Antibody Fv design against a GRAM domain-containing protein

Target, a GRAM domain-containing protein from Eubacteriales: MKDAFIASLFHEGVLGGAIYLQSDKVLYRTNKSQLERKYRNLEMPYYRIKRVETGWAFCFPTVTLVMKGGPSYKFIIFNRRRFLTRFQTLKHPPY

Starting Fv, numbered sequentially along each chain: VH: EVQLQQSGPELVKPGASVKVSCKASGYTITKYPMYWVKQSHGKSLEWIGYIFAALDITSYNQKFKGKATLTVDKSSSTAFMHLNSLTSEDSAVYYCARPRSEDKPGFAYWGQGTSVTVSS VL: DIVLTQSPASLAVSLGQRATISCKASQSPPDGDGGQFNWYQQKPGQPPKLLIYAASKRASAIPARFSGSGSGTDFTLNIHPVQEEDAATYYCQQLSSIPFTFGGGTKLEIK

Co-folded model of the target and the binder:
Amino acid sequence: MKDAFIASLFHEGVLGGAIYLQSDKVLYRTNKSQLERKYRNLEMPYYRIKRVETGWAFCFPTVTLVMKGGPSYKFIIFNRRRFLTRFQTLKHPPY
Amino acid sequence: EVQLQQSGPELVKPGASVKVSCKASGYTITKYPMYWVKQSHGKSLEWIGYIFAALDITSYNQKFKGKATLTVDKSSSTAFMHLNSLTSEDSAVYYCARPRSEDKPGFAYWGQGTSVTVSS
Amino acid sequence: DIVLTQSPASLAVSLGQRATISCKASQSPPDGDGGQFNWYQQKPGQPPKLLIYAASKRASAIPARFSGSGSGTDFTLNIHPVQEEDAATYYCQQLSSIPFTFGGGTKLEIK
Repeated sequence: MKDAFIASLFHEGVLGGAIYLQSDKVLYRTNKSQLERKYRNLEMPYYRIKRVETGWAFCFPTVTLVMKGGPSYKFIIFNRRRFLTRFQTLKHPPY
Repeated sequence: EVQLQQSGPELVKPGASVKVSCKASGYTITKYPMYWVKQSHGKSLEWIGYIFAALDITSYNQKFKGKATLTVDKSSSTAFMHLNSLTSEDSAVYYCARPRSEDKPGFAYWGQGTSVTVSS
Repeated sequence: DIVLTQSPASLAVSLGQRATISCKASQSPPDGDGGQFNWYQQKPGQPPKLLIYAASKRASAIPARFSGSGSGTDFTLNIHPVQEEDAATYYCQQLSSIPFTFGGGTKLEIK
């Protein structure tokens, strides 16, 4: 699925999961049952994302979604280039 | 205090297997990746692979795929490296290591090393 | 694979002088981030000790006489002033591209 990415969220440790780039939002899902419900299905609508920052955590590439209000969300995403290309296309669709 | 205590020296015959252990204390072993490094006598360091138990991922240097298998036992706080089908070229000191933190990725903590000698 | 070539293979430096060790990468990492470049010191019978991470940042408790610099494919470790306890082998490392690799080492001796 070209709009699904293995992604791990930094929230009280590093939590394995997946990101799905949908038409209107970024969706992070994890099956870690010990998390608050919000973080098991984390929805980040594109209009709520102020900017995207890249970096490294350990030896892994990261993407931080800086939100308009509220916390920023930092992810390890191994296929970072493909993620950023798809994210930019879906957030700013061409005519 | 973070410590990585490795198992003792191994003298083994060609074709045998060995399992090197790395017991982690002072932290939760699953929170950090564990790296494994080989150092042959008189030679440089070679990265074997890593295991990051919290994410259930492993990654191997292609050179060591099929030779090394990395696991973690959470209940004993111990990482393991299994080496199979040993030859004299596998004789080396083997280290486990981990980074200090996610934003300081260099290998800050090292085990004391485990010498593996494959006799002919 | 990114091959790291260290030079010189060995050097002898007088107490109090400057030791300069070079590490050259065969190619730049895909993301062009020198922040995944490290230096280690190793004395006989001991594991490596992290000196420098992110090309230029000193690891915890590392004296200021150790400094790192460089970017792209060219990186340098400087030791000034060299002290007797600095006699060791030094290795560079990249953590940007799998397989992660180390340089061949540089043996520093004190004259």

All structures and binding effects described here came from computation rather than measurement.

1. The verdict on the VL Q36->L mutant was predicted binding about equal to that of the starting design. In CDR-L1, the glutamine had rested against target W56 and hydrogen-bonded to the backbone of target F58. Leucine gave up that bond but kept W56 and reached target C59. Elsewhere, VH Y50, VL P30 and VL D31 lost their links to target C59, R81 and R80, respectively. New nonpolar contact may have offset these losses. The substitution was not kept.

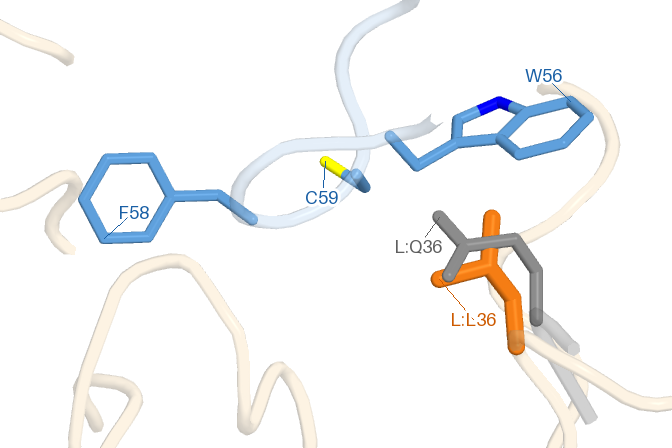
VL Q36->L beside target W56, F58 and C59, with the old side chain in gray, the new one in orange and target residues in blue. Only one of the repeated predictions is pictured each time, with dashes for its possible hydrogen bonds; the text goes by what most predictions agree on, which may be fewer bonds.

2. The VH P33->R mutant fell far short of the starting design in predicted binding. This CDR-H1 proline had lain against target F58, and with arginine no reliable complex could be modelled. A long, charged side chain probably fitted poorly where a compact ring had met an aromatic one.

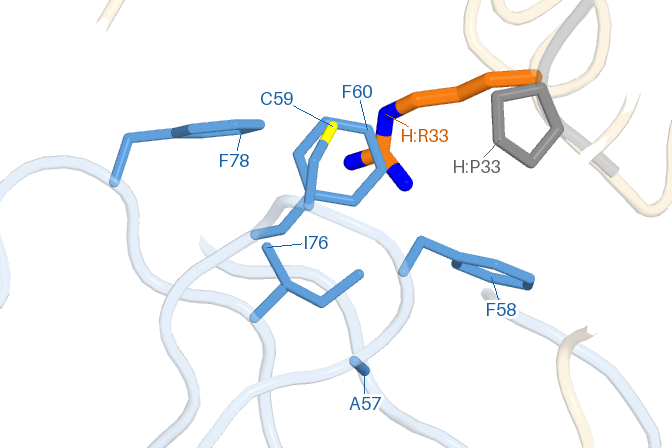
VH P33->R laid onto the earlier design's pose, with target A57, F58, C59, F60, I76 and F78.

3. VH Y35->A + VH Y50->V + VH P105->G was predicted to be strongly affinity-reducing. Both tyrosines had contacted target C59, VH Y50 also met target F60, and VH P105 met target F58. The mutant had no dependable pose. Shrinking all three plausibly removed too much surface around this target loop, though no single substitution could be blamed.

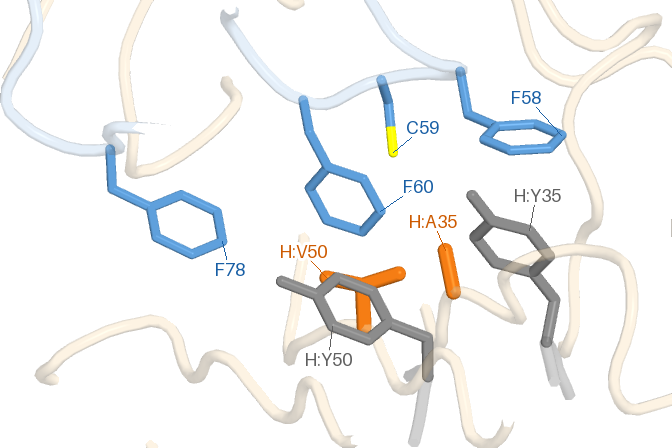
VH Y50->V + VH Y35->A with target F58, C59, F60 and F78.

4. For VH F52->G, the computed verdict was a severely impaired binder. The CDR-H2 phenylalanine had sat against target F58 and F60, forming an aromatic cluster. Glycine offered no side chain to fill that space, which may explain why the Fv could no longer be placed with confidence.

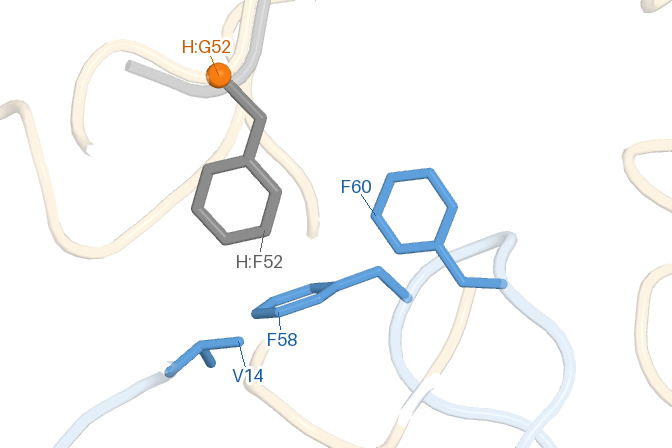
VH F52->G superimposed on the earlier pose, with target V14, F58 and F60.

5. The VL Q36->G mutant underperformed the starting design by a wide margin in modelled binding. Its position on the target was uncertain. Since leucine had been tolerated without the hydrogen bond to target F58, the likelier causes were lost bulk against target W56 or a more flexible CDR-L1.

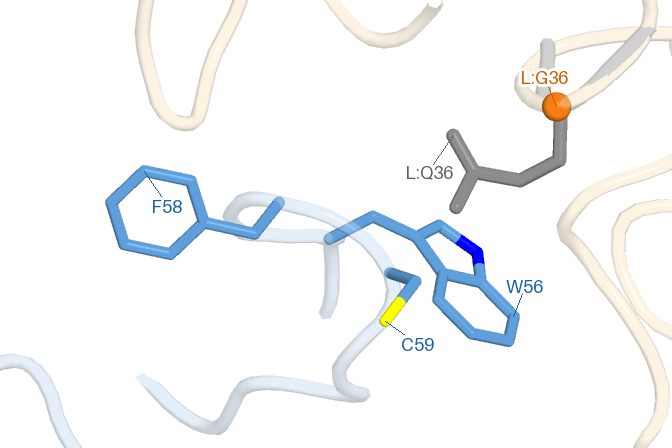
VL Q36->G laid onto the earlier pose, with target W56, F58 and C59.

6. VL D31->T was computed to be affinity-reducing. The CDR-L1 aspartate had touched target W56 and formed salt bridges with target R80 and R81, whereas the uncharged threonine made no lasting contact. VL P30 also lost its backbone hydrogen bond to target R81, and VH Y50 parted from target C59. Both charge pairing and packing may have mattered.

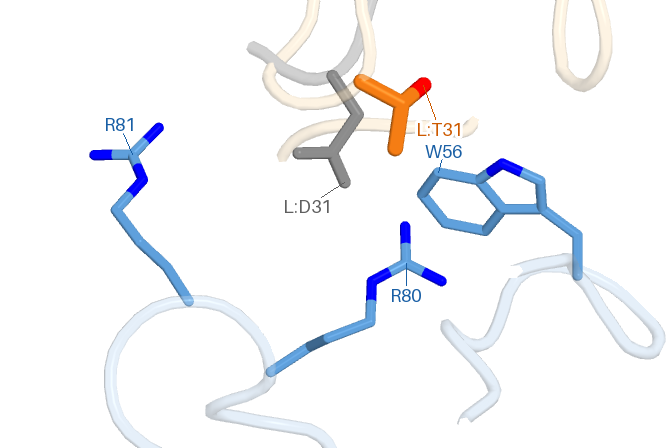
VL D31->T with target W56, R80 and R81.

7. The VH P99->Q + VH D103->G + VL Q36->L mutant was predicted to be a much poorer binder. No trustworthy pose emerged. In CDR-H3, VH P99 had contacted target F58, while VH D103 had no consistent partner. Because the VL leucine was tolerated alone, suspicion fell on the VH substitutions or on the combination.

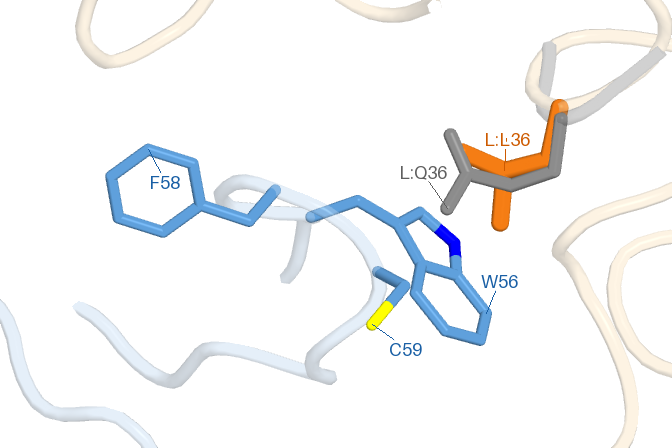
VL Q36->L overlaid on the earlier pose, with target W56, F58 and C59.

8. Predicted binding of the VH F52->W mutant paralleled that of the starting design. Tryptophan preserved the contacts with target F58 and F60 and extended to target V14 and I76, while VH P33 picked up target F60. The site appeared to accept a larger aromatic ring, but the added contacts brought no clear advantage, and phenylalanine stayed.

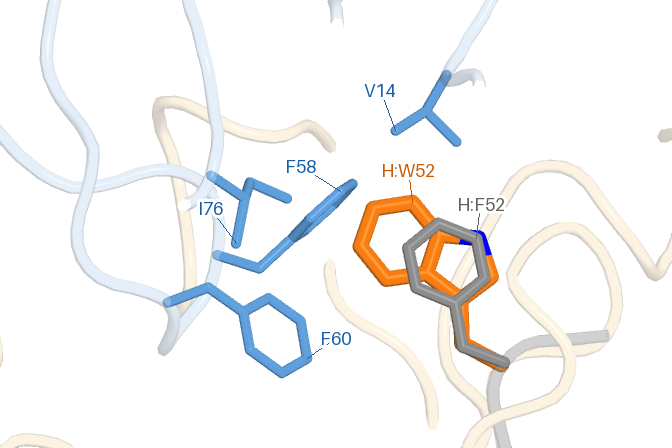
VH F52->W with target V14, F58, F60 and I76.

9. VH P99->V + VL Q36->V + VL L95->F sharply reduced the expected affinity. The first two positions had engaged target F58, VL Q36 also met target W56, and VL L95 in CDR-L3 had only grazed target C59. Branched valines or the bulkier phenylalanine may have fitted badly, but without a reliable pose the cause remained open.

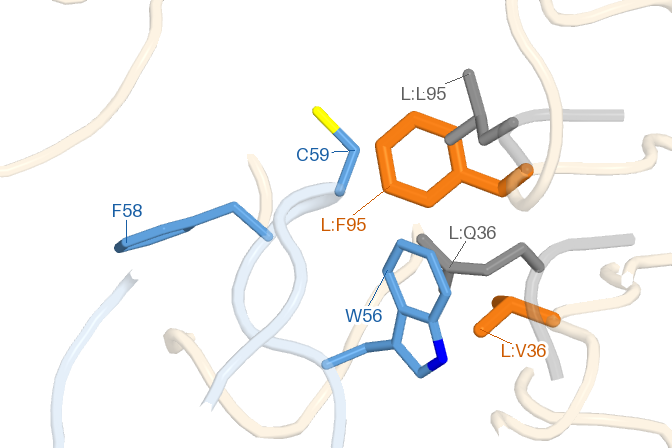
VL Q36->V + VL L95->F with target W56, F58 and C59.

10. The modelled verdict on VH Y32->F + VH E102->M + VL P99->L was a roughly equivalent binder. Methionine in CDR-H3 kept the backbone-to-backbone hydrogen bond with target F58 and gained target F60, but lost the glutamate's contact with target F10 and its salt bridge to target K74. VH F32 let go of target F58, and VL position 99 still had no steady partner. The pose shifted, with VH P33 moving from target F58 to F60, VH Y35 from target C59 to F58, VH Y50 leaving target C59 and VH L55 reaching target F78. These exchanges apparently balanced out, and none of the substitutions was kept.

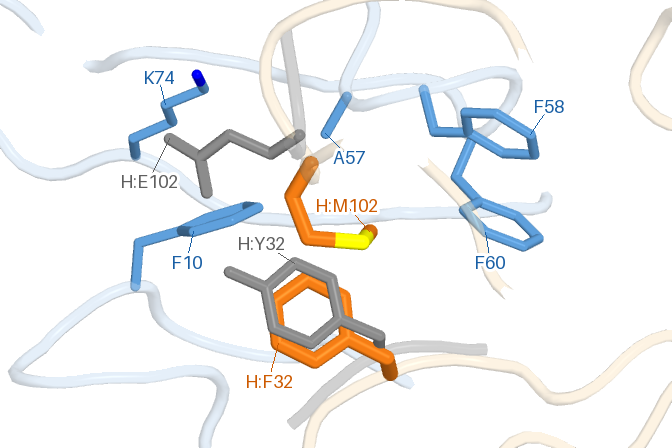
VH E102->M + VH Y32->F with target F10, A57, F58, F60 and K74.

11. The VH P99->N mutant outperformed the starting design in predicted binding and became the best design so far. Asparagine lay against target F58, as proline had. VH P33 gained target F60 and VL S96 gained target W56, while VH E102 lost target A57, VH P105 eased away from target F58, and VL P30 lost its bond to target R81. Replacing the rigid proline may have let CDR-H3 and its neighbours settle more favorably, although the contacts alone did not establish this.

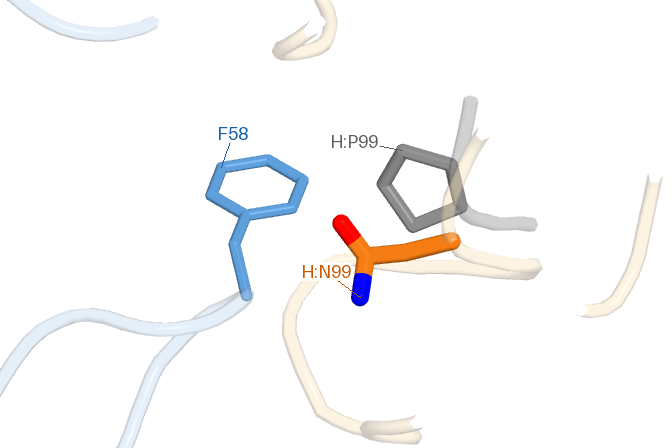
VH P99->N with target F58.

12. VH R100->Y + VL P29->L + VL G35->S was predicted to be affinity-enhancing, and all three substitutions joined VH N99 in the best design so far. Neither VH position 100 nor VL position 29 held a steady target contact before or after. The new serine brushed target W56, and VL P30 now leaned on that ring too. An indirect reshaping of CDR-L1 was plausible, but the individual contributions were not separated.

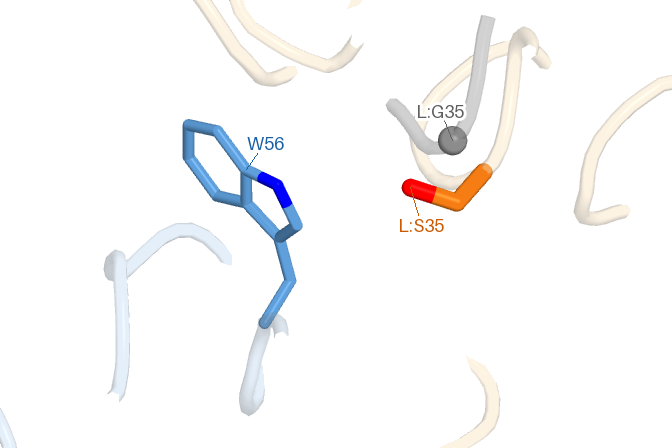
VL G35->S with target W56.

13. For VH Y32->T + VH Y50->I + VH N99->Q, the predicted verdict was a greatly impaired binder relative to the best design so far. Threonine and glutamine both still met target F58. Isoleucine, however, scarcely reached target C59 and F60, which VH Y50 had covered, and VL P30 lost target W56. Losing that CDR-H2 ring was a reasonable explanation, though the other substitutions may have contributed.

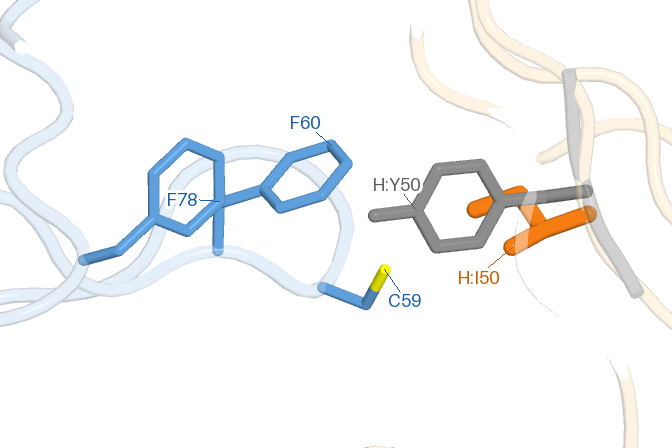
VH Y50->I with target C59, F60 and F78.

14. The VH Y35->E + VH S101->G + VL L95->P mutant trailed far behind the best design so far in computed binding. Glutamate lost the tyrosine's contact with target C59, while glycine, like serine, only skimmed target F58. The VL proline made fuller contact with target C59, but VH Y50 lost that residue, VH I57 lost target F60, and VL Q36 lost its hydrogen bond to target F58. A charge beside this nonpolar loop may have been costly, as may a proline constraining CDR-L3.

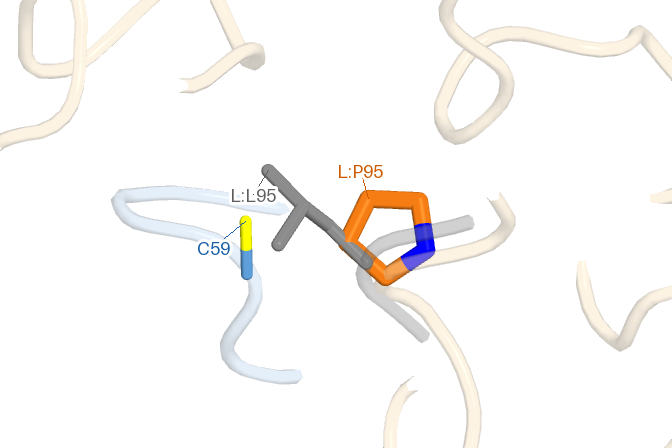
VL L95->P with target C59.

15. VH N99->Y + VH S101->D + VL S96->T was modelled as strongly affinity-reducing. Tyrosine retained target F58, hydrogen-bonded to its backbone and reached target C59, while aspartate remained at the fringe of F58. Threonine kept only a glancing contact with target W56, VL P30 lost that ring, and VH I57 lost target F60. Weaker packing on the flanking aromatics may have outweighed the local gains.

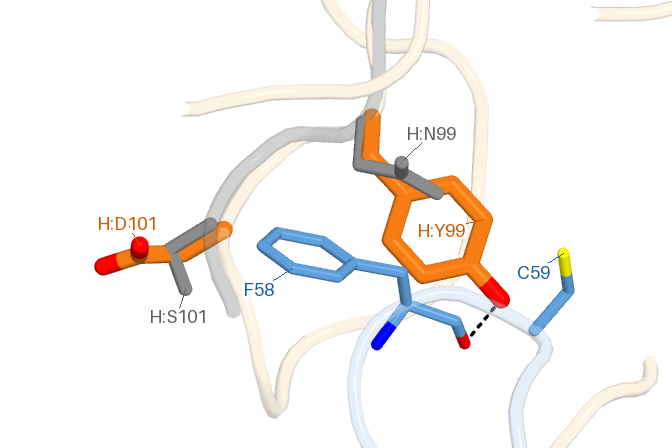
VH N99->Y + VH S101->D with target F58 and C59.

16. The verdict on VH N99->F + VH P105->Y + VL L95->H was far weaker predicted binding than the best design so far. VH N99 had rested on target F58, VH P105 had lightly touched it, and VL L95 had grazed target W56 and C59. Three larger side chains could have crowded the target loop, but there was no dependable structure to confirm it.

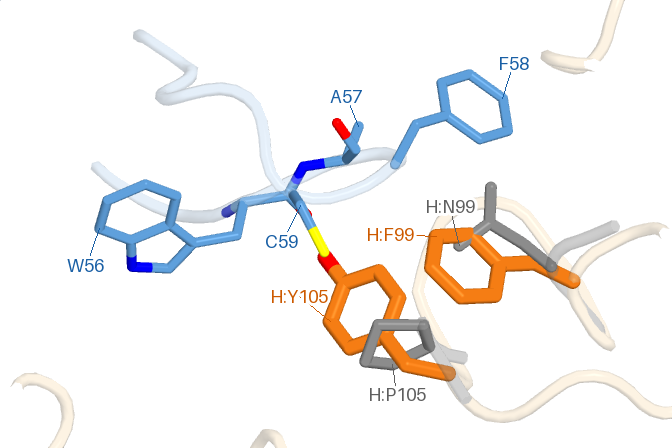
VH P105->Y + VH N99->F with target W56, A57, F58 and C59.

17. The VH Y50->T + VH F52->Y + VL S96->G mutant greatly underperformed the best design so far in expected binding. It could not be placed reliably. VH Y50 had contacted target C59 and F60, VH F52 had met target V14, F58 and F60, and VL S96 had touched target W56. Every mutant lacking VH Y50 fared badly, which suggested a need for its ring, but each also carried other substitutions.

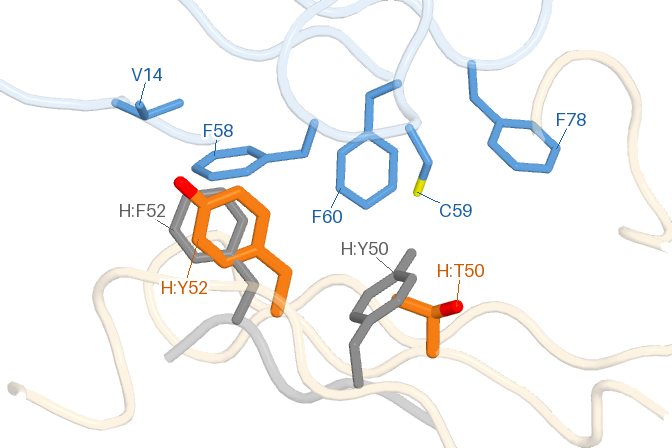
VH F52->Y + VH Y50->T with target V14, F58, C59, F60 and F78.

The best design overall was mutant 12, carrying VH P99->N + VH R100->Y + VL P29->L + VL G35->S. Its predicted binding was far better than that of the starting Fv, and its interface was modelled with confidence.

Final sequence: VH: EVQLQQSGPELVKPGASVKVSCKASGYTITKYPMYWVKQSHGKSLEWIGYIFAALDITSYNQKFKGKATLTVDKSSSTAFMHLNSLTSEDSAVYYCARNYSEDKPGFAYWGQGTSVTVSS VL: DIVLTQSPASLAVSLGQRATISCKASQSLPDGDGSQFNWYQQKPGQPPKLLIYAASKRASAIPARFSGSGSGTDFTLNIHPVQEEDAATYYCQQLSSIPFTFGGGTKLEIK

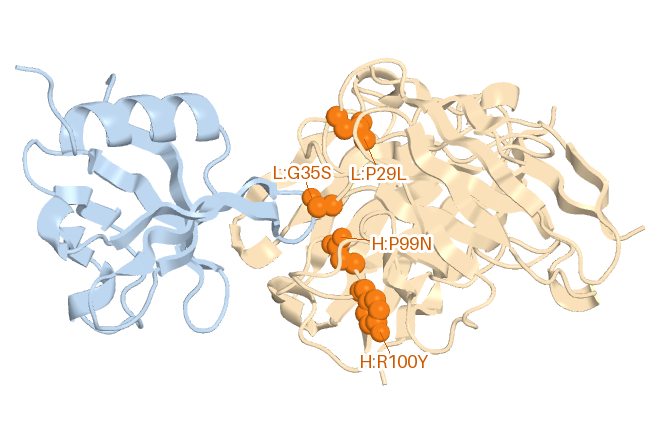
The whole final complex, with the target in pale blue, the binder in pale orange and side chains that differ from the start as orange spheres.

The predictions favored a binder that enclosed the target's hydrophobic stretch from W56 to F60. Target F58 was surrounded by VH Y32, P33, F52, N99 and E102, and its backbone was hydrogen-bonded by VH E102 and VL Q36. Target C59 met VH Y35, VH Y50 and VL F100, while target F60 met VH P33, Y50, F52 and I57. VL P30, D31, Q36 and S96 covered target W56, and VH L55 extended the interface to target S8 and V14.

Single substitutions favored an aromatic ring at VH 52, either phenylalanine or tryptophan, and asparagine over proline at VH 99. VL 36 accepted glutamine or leucine, suggesting that bulk mattered more than its hydrogen bond. Aspartate was preferred to threonine at VL 31, although its salt bridges were absent from the final model. VH Y100, VL L29 and VL S35 were supported only as a set.

The clearest things to avoid were glycine at VH 52 or VL 36 and arginine at VH 33. Less directly, the combined mutants argued for keeping the tyrosines at VH 35 and 50 and against larger side chains at VH 99. Extra contacts at one position were not enough to raise predicted affinity, and the favored design kept target W56, F58 and F60 covered together.